The binder, a nanobody, covered a mostly helical surface of a bacterial plasmid stabilization protein, where leucines and a tryptophan lay among acidic and basic side chains. All structures and binding changes described here came from computational prediction, with nothing measured at the bench.

Target sequence: MKIIWSPTARSKTRQILEYISKDNTDAALALLDQFEEKVEELRQNPLVGRVLPETNNQSIREIVVRKNYGVIYEVFQNSIEILTVRHFRQDFSISKL

Starting nanobody sequence: QVQLQESGGGLVQPGGSLRLSCAASGFTFSDYGMSWVRQAPGEGREWVSTITGNNGLAYYADSVEGRFTIARDNVKNTLYLLMDSLKSDDTAVYYCARRDDSSGDEPSFYWGQGTQVTVSS

Here is the predicted structure of the unmutated complex.
């Protein structure tokens, strides 16, 4: 099972890292490690993420990283494509717990 | 136990190039993501670049994108930063870093001693 990071997903990840690193470099580096870890788990559990109903596509799913970030991906026969990464609309102070 | 030692810094003219190295020991190098962070005098630490352990994906801060290249050699246990088109704003002490897995709730990292890069006309 191959994992492919789209250009959009890489760009969003970089933007998040840069934003956080301005205030806390250690937190930014830790978050990247958690993204990598959670995405790697998809190799064995491709369907673990929740279906995004707005897409009308059962193969497009989202997993949660550190409560406040979503990784949106699509499942194909022999690959998983990481489509994008986003902040949830949660209170940011709560997420830093 | 975990040790990181940076080298390759120096004085260079604007537009010049340098290659930084970070020799790693005391852990299984290929299992960890590695980062470069820099600090200019009187400034906080600035993230420069990260290469992941599992996928080998590279990420760069906006200020260095297109000019710097992070690379790793898992046989030699060495992290590299290839710096091209250097500017005076790149003047800083450059550190390599690895996450400390035992940190619990607080993120913690192993750091090297740093290597000085000075870009001056």
């Amino acid at each position: 099972m191959k994992i492919i990071w789209s250009p959009t997903a890489r760009s969003k990840t970089r933007q998040i890292l840069e934003y956080i690193s301005k205030d806390n470099t250690d937190a930014a580096l830790a978050l990247l490690d958690q993204f990598e870890e959670k995405v790697e788990e998809l190799r064995q559990n491709p369907l673990v993420g929740r279906v995004l109903p707005e897409t009308n596509n059962q193969s497009i799913r989202e997993i949660v990283v550190r409560k406040n970030y979503g990784v949106i991906y699509e499942v194909f026969q022999n690959s998983i494509e990481i489509l994008t990464v986003r902040h949830f609309r949660q209170d940011f102070s709560i997420s830093k717990l | 136990q975990v040790q990181l030692q940076e080298s390759g810094g120096g004085l260079v003219q604007p537009g010049g190039s340098l290659r930084l190295s970070c020799a790693a020991s005391g852990f299984t190098f290929s299992d960890y993501g590695m980062s470069w962070v820099r600090q200019a005098p009187g400034e906080g630490r600035e993230w420069v670049s990260t290469i992941t352990g599992n996928n080998g994906l590279a990420y760069y801060a906006d200020s260095v994108e297109g000019r710097f290249t992070i690379a790793r050699d898992n046989v030699k246990n060495t992290l590299y930063l290839l710096m091209d088109s250097l500017k005076s704003d790149d003047t800083a002490v450059y550190y390599c870093a690895r996450r400390d897995d035992s940190s619990g709730d607080e993120p913690s990292f192993y750091w090297g001693q740093g290597t000085q890069v000075t870009v001056s006309s």

Residues are numbered sequentially along each chain, not by an antibody scheme. In the starting model, the nanobody's CDR2 reached from target W5 and R10 across to L32 and E36. CDR1 touched target L29, while CDR3 lay over D26, L29, A30 and D33. The framework also took part, with binder W47 resting against target L17, E18, S21 and L29. Each variant was built from, and compared with, the best design so far, called the parent.

## Variant 1: N54→Y and F109→Y

Together, N54→Y in CDR2 and F109→Y in CDR3 were predicted to impair binding. In the parent, N54 made a backbone hydrogen bond with target E36, and F109 lay against target D26 and L29. The variant could not be placed reliably, so either a bulky ring near E36 or a hydroxyl near the nonpolar L29 might have been responsible. The starting design remained the parent.

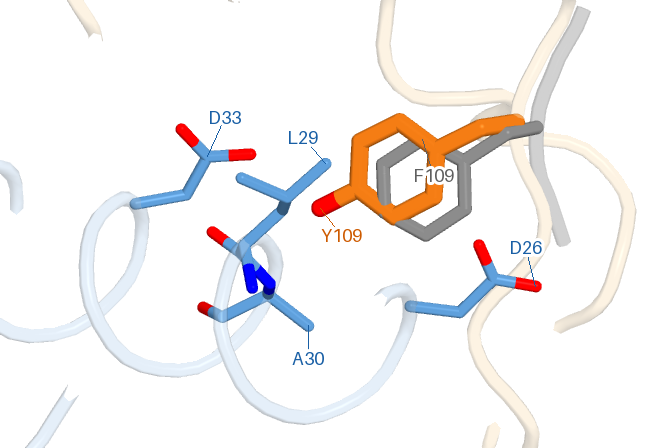
F109→Y beside target D26, L29, A30 and D33, with the old side chain in gray, the new one in orange and target residues in blue. Dashes in these pictures mark polar contacts in a single prediction; the discussion ignores those that don't recur across predictions.

## Variant 2: A58→K

The CDR2 substitution A58→K was predicted to improve binding. A58 had formed a backbone hydrogen bond with target R10, whereas K58 made no consistent contact with the target, so its contacts did not explain the gain. This variant became the parent.

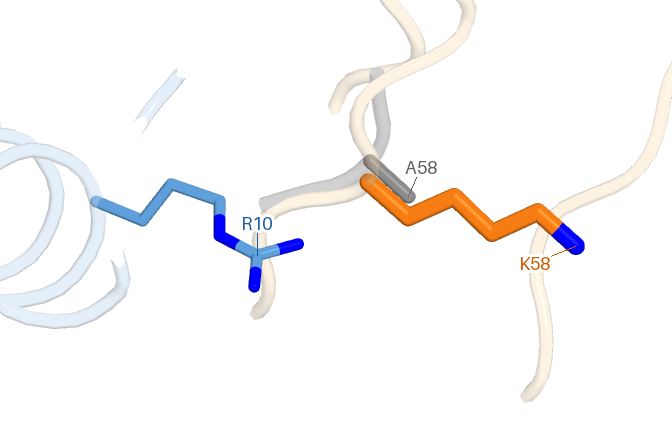
A58→K shown with target R10.

## Variant 3: L57→P and S103→D

Combining L57→P in CDR2 with S103→D in CDR3 gave a much poorer predicted binder, with no dependable binding geometry. L57 had rested on target W5 and R10, while S103 had no lasting contact. Proline is shorter than leucine and restricts the backbone, which may have disturbed that packing, although the new aspartate could also have contributed.

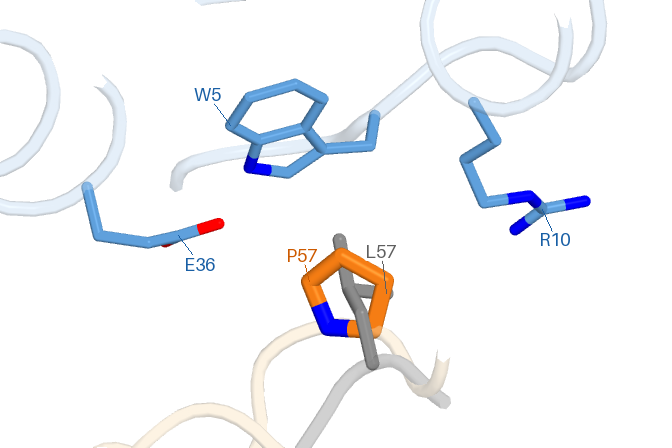
L57→P near target W5, R10 and E36.

## Variant 4: Y59→G

On its own, Y59→G was predicted to destabilize the complex greatly. This CDR2 tyrosine had touched target R10, T13, R14 and L17 along one helix, as well as L32. Glycine has no side chain to cover that surface, which probably explains why the variant found no well-defined position on the target.

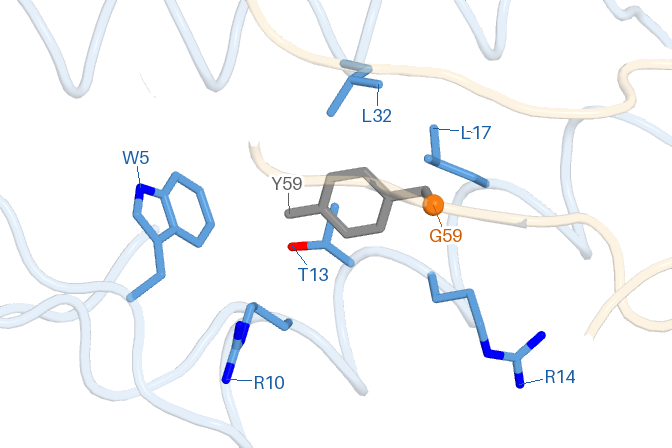
Y59→G laid onto the parent's pose, with target R10, T13, R14, L17 and L32.

## Variant 5: Y59→Q

With Y59→Q, the nanobody was a far poorer predicted binder, and its placement was uncertain. Glutamine offers some length and can form hydrogen bonds, but lacks a broad, flat face. Alongside the glycine result, this suggested that target L17, L32 and the nearby arginines favored the tyrosine's aromatic ring.

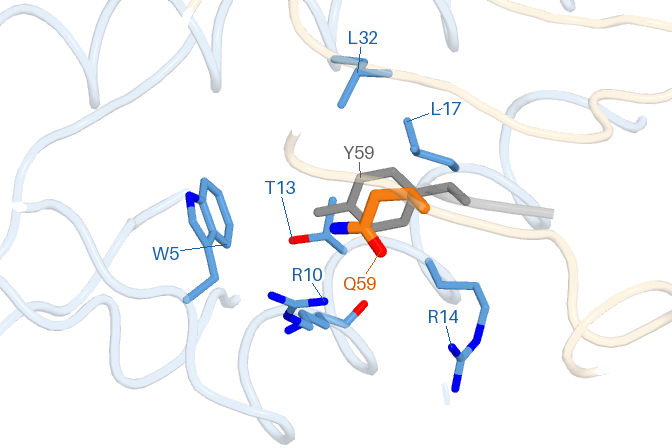
Y59→Q among target R10, T13, R14, L17 and L32.

## Variant 6: S35→L

In CDR1, S35→L was predicted to impair binding severely. The serine had sat against target L29, and no reliable arrangement emerged once it was replaced. Two leucines often pair well, but only where there is room, and the larger side chain may have crowded this spot.

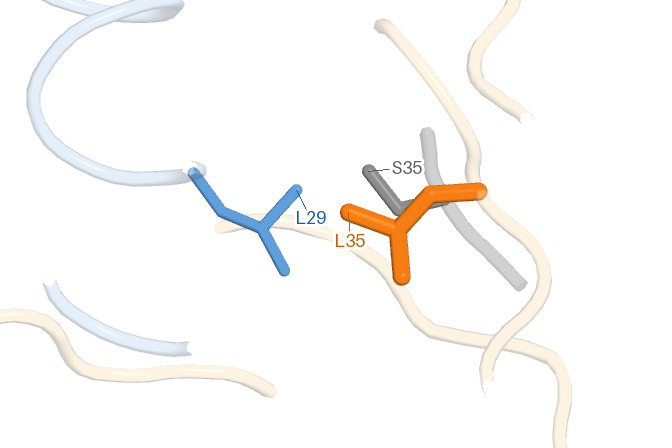
S35→L next to target L29.

## Variant 7: G33→P and L57→F

The pair G33→P in CDR1 and L57→F in CDR2 was predicted to destabilize the complex strongly, leaving its geometry unresolved. G33 had made no consistent target contact, but proline there could have reshaped the loop. Phenylalanine might also have fitted target W5 and R10 less well than leucine did. The two effects could not be separated.

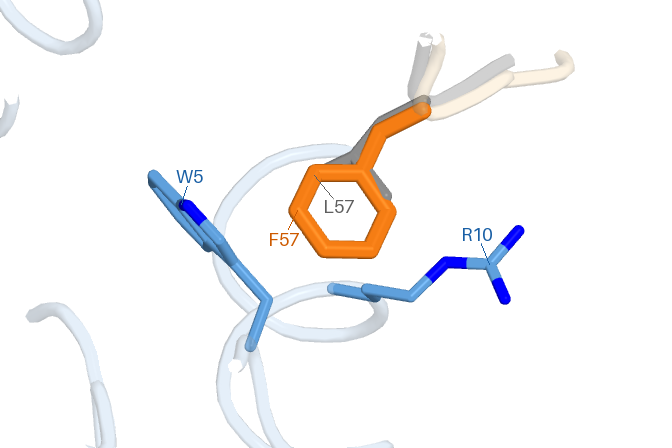
L57→F beside target W5 and R10.

## Variant 8: S35→G

Substituting S35→G produced a much poorer predicted binder that could not be positioned with confidence. Glycine removed the small side chain beside target L29 and may have loosened the backbone. Since both enlarging and removing the side chain were costly, binder position 35 seemed to need something close to serine in size or polarity.

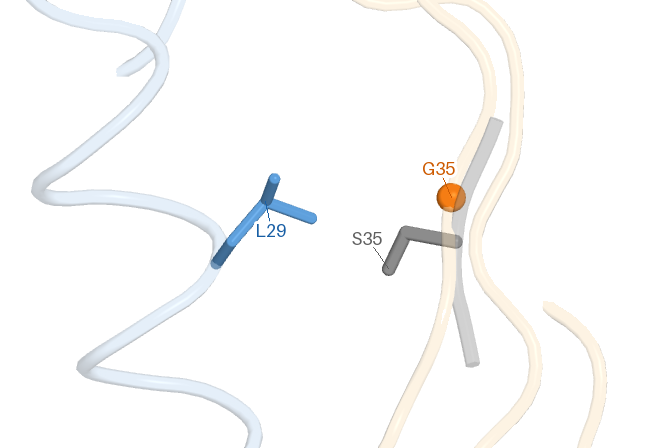
S35→G shown with target L29.

## Variant 9: S35→I and Y59→Q

S35→I together with Y59→Q was predicted to impair binding sharply. The substitutions altered both the contact with target L29 and the broad one spanning target R10 to L17, and the resulting model was unreliable. Y59→Q had already caused a large loss alone, so this variant said little about isoleucine.

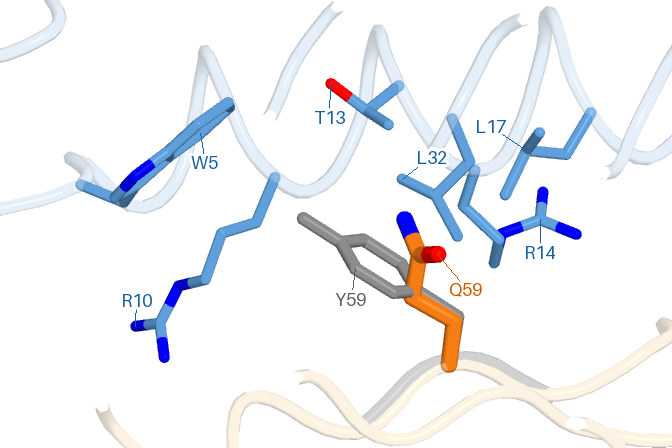
Y59→Q superposed on the parent's pose, with target R10, T13, R14, L17 and L32.

## Variant 10: G53→N and L57→P

Two CDR2 substitutions, G53→N and L57→P, made a far poorer predicted binder. G53 had formed a backbone hydrogen bond with target E36, and L57 had covered target W5 and R10. Losing a flexible glycine while adding a rigid proline could have distorted the loop, though no trustworthy structure was available to show it.

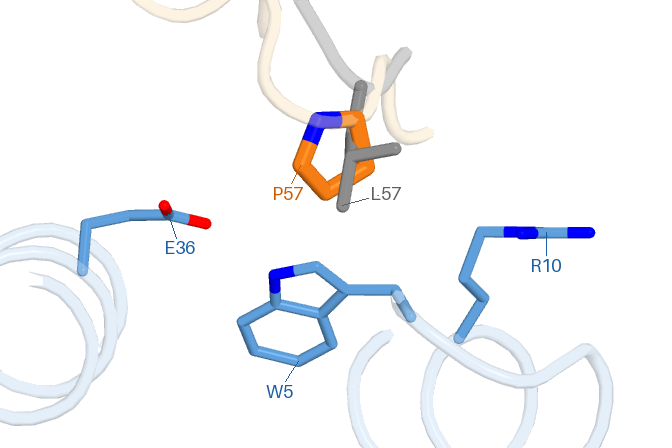
L57→P alongside target W5, R10 and E36.

## Variant 11: S35→I and F109→K

The complex was predicted to be greatly destabilized by S35→I with F109→K. Both parent residues had touched target L29, and F109 also reached target D26 and A30. Lysine could in principle pair with D26, but would bring a charge close to nonpolar side chains. With the binding geometry uncertain, neither substitution could be singled out.

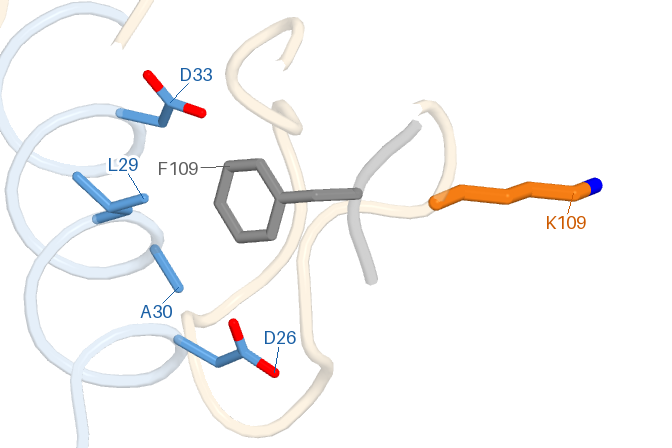
F109→K laid onto the parent's pose, near target D26, L29, A30 and D33.

## Variant 12: S35→R and T52→I

Introducing S35→R and T52→I was predicted to impair binding heavily, and no clear binding mode remained. Arginine put a long, charged side chain where serine had met target L29. In CDR2, isoleucine replaced the threonine lying against target E36, removing a hydroxyl near an acidic group. Either change could have caused the loss.

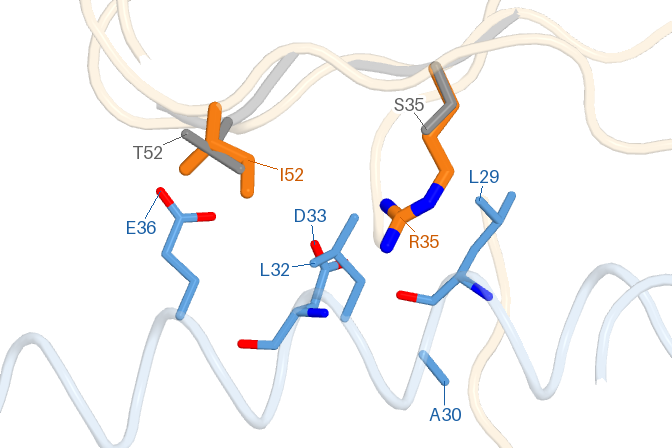
T52→I and S35→R overlaid on the parent's pose, with target L29, L32, D33 and E36.

## Variant 13: T52→R

By itself, T52→R yielded a much poorer predicted binder. Because T52 had touched target E36, a salt bridge might have seemed likely, yet the variant had no reliable placement. Arginine was perhaps too long for the space that threonine occupied, since opposite charges help only when the side chains fit.

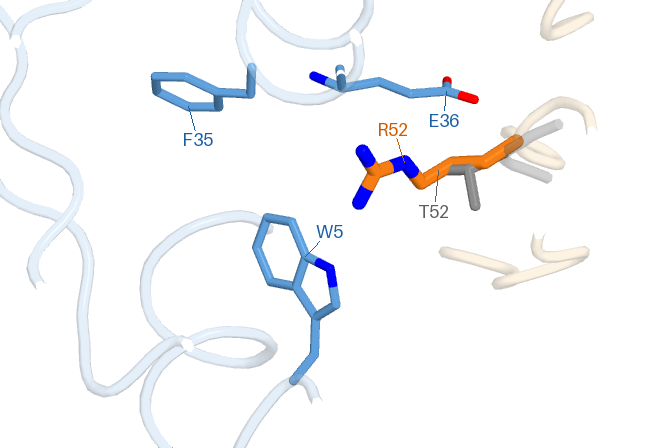
T52→R near target W5, F35 and E36.

## Variant 14: L57→A

The single substitution L57→A was predicted to destabilize the complex severely, and the nanobody's position became uncertain. Alanine was probably too short to reproduce leucine's packing against target W5 and R10. Unlike the earlier paired substitutions, this one showed that L57 mattered to the prediction on its own. The parent still carried only A58→K.

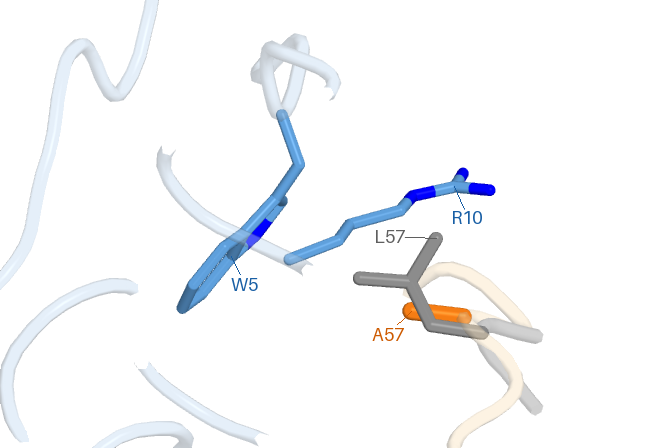
L57→A beside target W5 and R10.

## Variant 15: T50→S and G104→F

T50→S in CDR2 and G104→F in CDR3 were together predicted to improve binding greatly. Where G104 had made no lasting contact, F104 lay against target A30, D33 and Q34 and formed a backbone hydrogen bond with R66 in a target loop. T50 had rested on target L32, whereas S50 only grazed L29 and L32. Binder W47 also picked up a contact with target E18.

The newly covered helical surface offered a plausible explanation, but neither substitution was tested alone. Both were carried into the new parent.

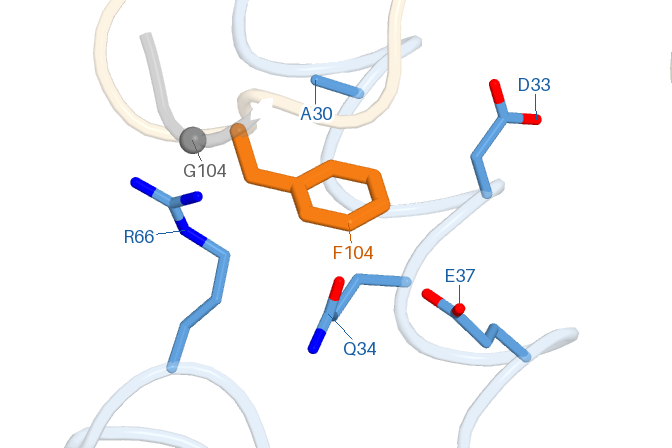
G104→F, with the old binder laid onto the new pose, beside target A30, D33, Q34, E37 and R66.

## Variant 16: N55→Y

The CDR2 substitution N55→Y gave a poorer predicted binder. N55 had only brushed target I3, W5, E36, E40 and R43, while Y55 leaned on I3 and hydrogen-bonded to E40 and R43. Elsewhere, binder F109 gained contact with target A30, but binder N54 lost its packing against target E40. The ring may have displaced its neighbor, although the contacts did not clearly explain the outcome. The substitution was not kept.

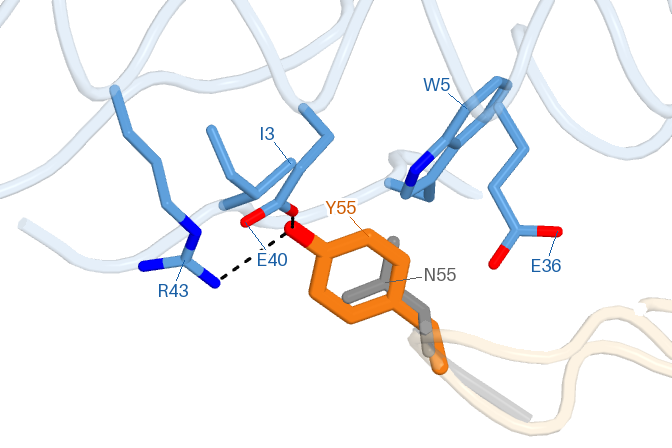
N55→Y among target I3, W5, E36, E40 and R43.

## Variant 17: N54→R and F104→Y

Pairing N54→R with F104→Y was predicted to stabilize the complex. N54 had hydrogen-bonded to target E36 and touched both E36 and E40. R54 made a backbone hydrogen bond with E36 and lay against E40, bringing positive charge to an acidic patch, though without a modelled salt bridge. Binder N55 gained a backbone hydrogen bond with E36 as well.

Y104 kept the ring's contacts with target A30, D33 and Q34, lost the bond to R66, and added packing and a hydrogen bond with E37, as its hydroxyl would allow. Either substitution could have supplied the gain, and both were kept.

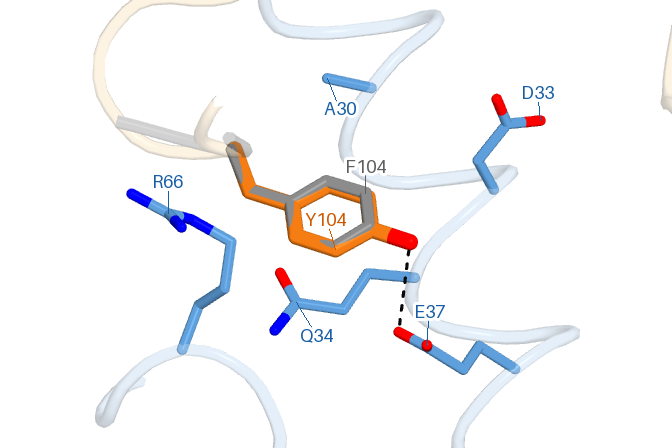
F104→Y beside target A30, D33, Q34, E37 and R66.

## The resulting design

Variant 17 was the best design overall and a far better predicted binder than the start. It carried T50→S, N54→R, A58→K and G104→Y, and its interface was modelled with confidence.

Final nanobody sequence: QVQLQESGGGLVQPGGSLRLSCAASGFTFSDYGMSWVRQAPGEGREWVSSITGRNGLKYYADSVEGRFTIARDNVKNTLYLLMDSLKSDDTAVYYCARRDDSSYDEPSFYWGQGTQVTVSS

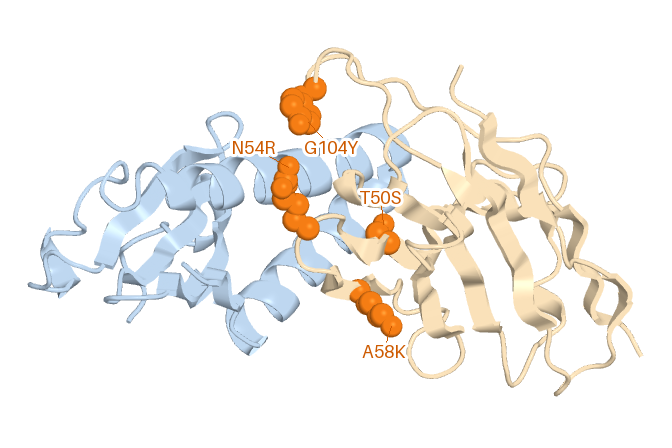
The whole final complex, with the target in pale blue, the binder in pale orange and side chains that differ from the start as orange spheres.

The predictions favored a binder that fitted closely around the target's nonpolar side chains. That meant an aromatic Y59 over target R10, T13, R14, L17 and L32, an aliphatic L57 against target W5 and R10, a small S35 at target L29, and a compact T52 beside target L32 and E36. The binder's W47 and F109 rings also met L29. Around this core, binder R45, D62, R99 and D105 formed salt bridges with target D26, R14, D33 and R66, respectively, although none of these pairs was tested.

The favored additions were an aromatic ring at binder position 104, lying over target A30, D33 and Q34, along with serine at 50 and arginine at 54, all assessed only in paired substitutions. Lysine at 58 helped alone, for no evident reason. The predictions argued against trimming binder Y59 or L57, changing the size of S35, placing a long side chain at 52, or putting tyrosine at 55. Prolines in CDR1 and CDR2 and more polar replacements for F109 also appeared only in poorer predicted binders, though always with a second substitution.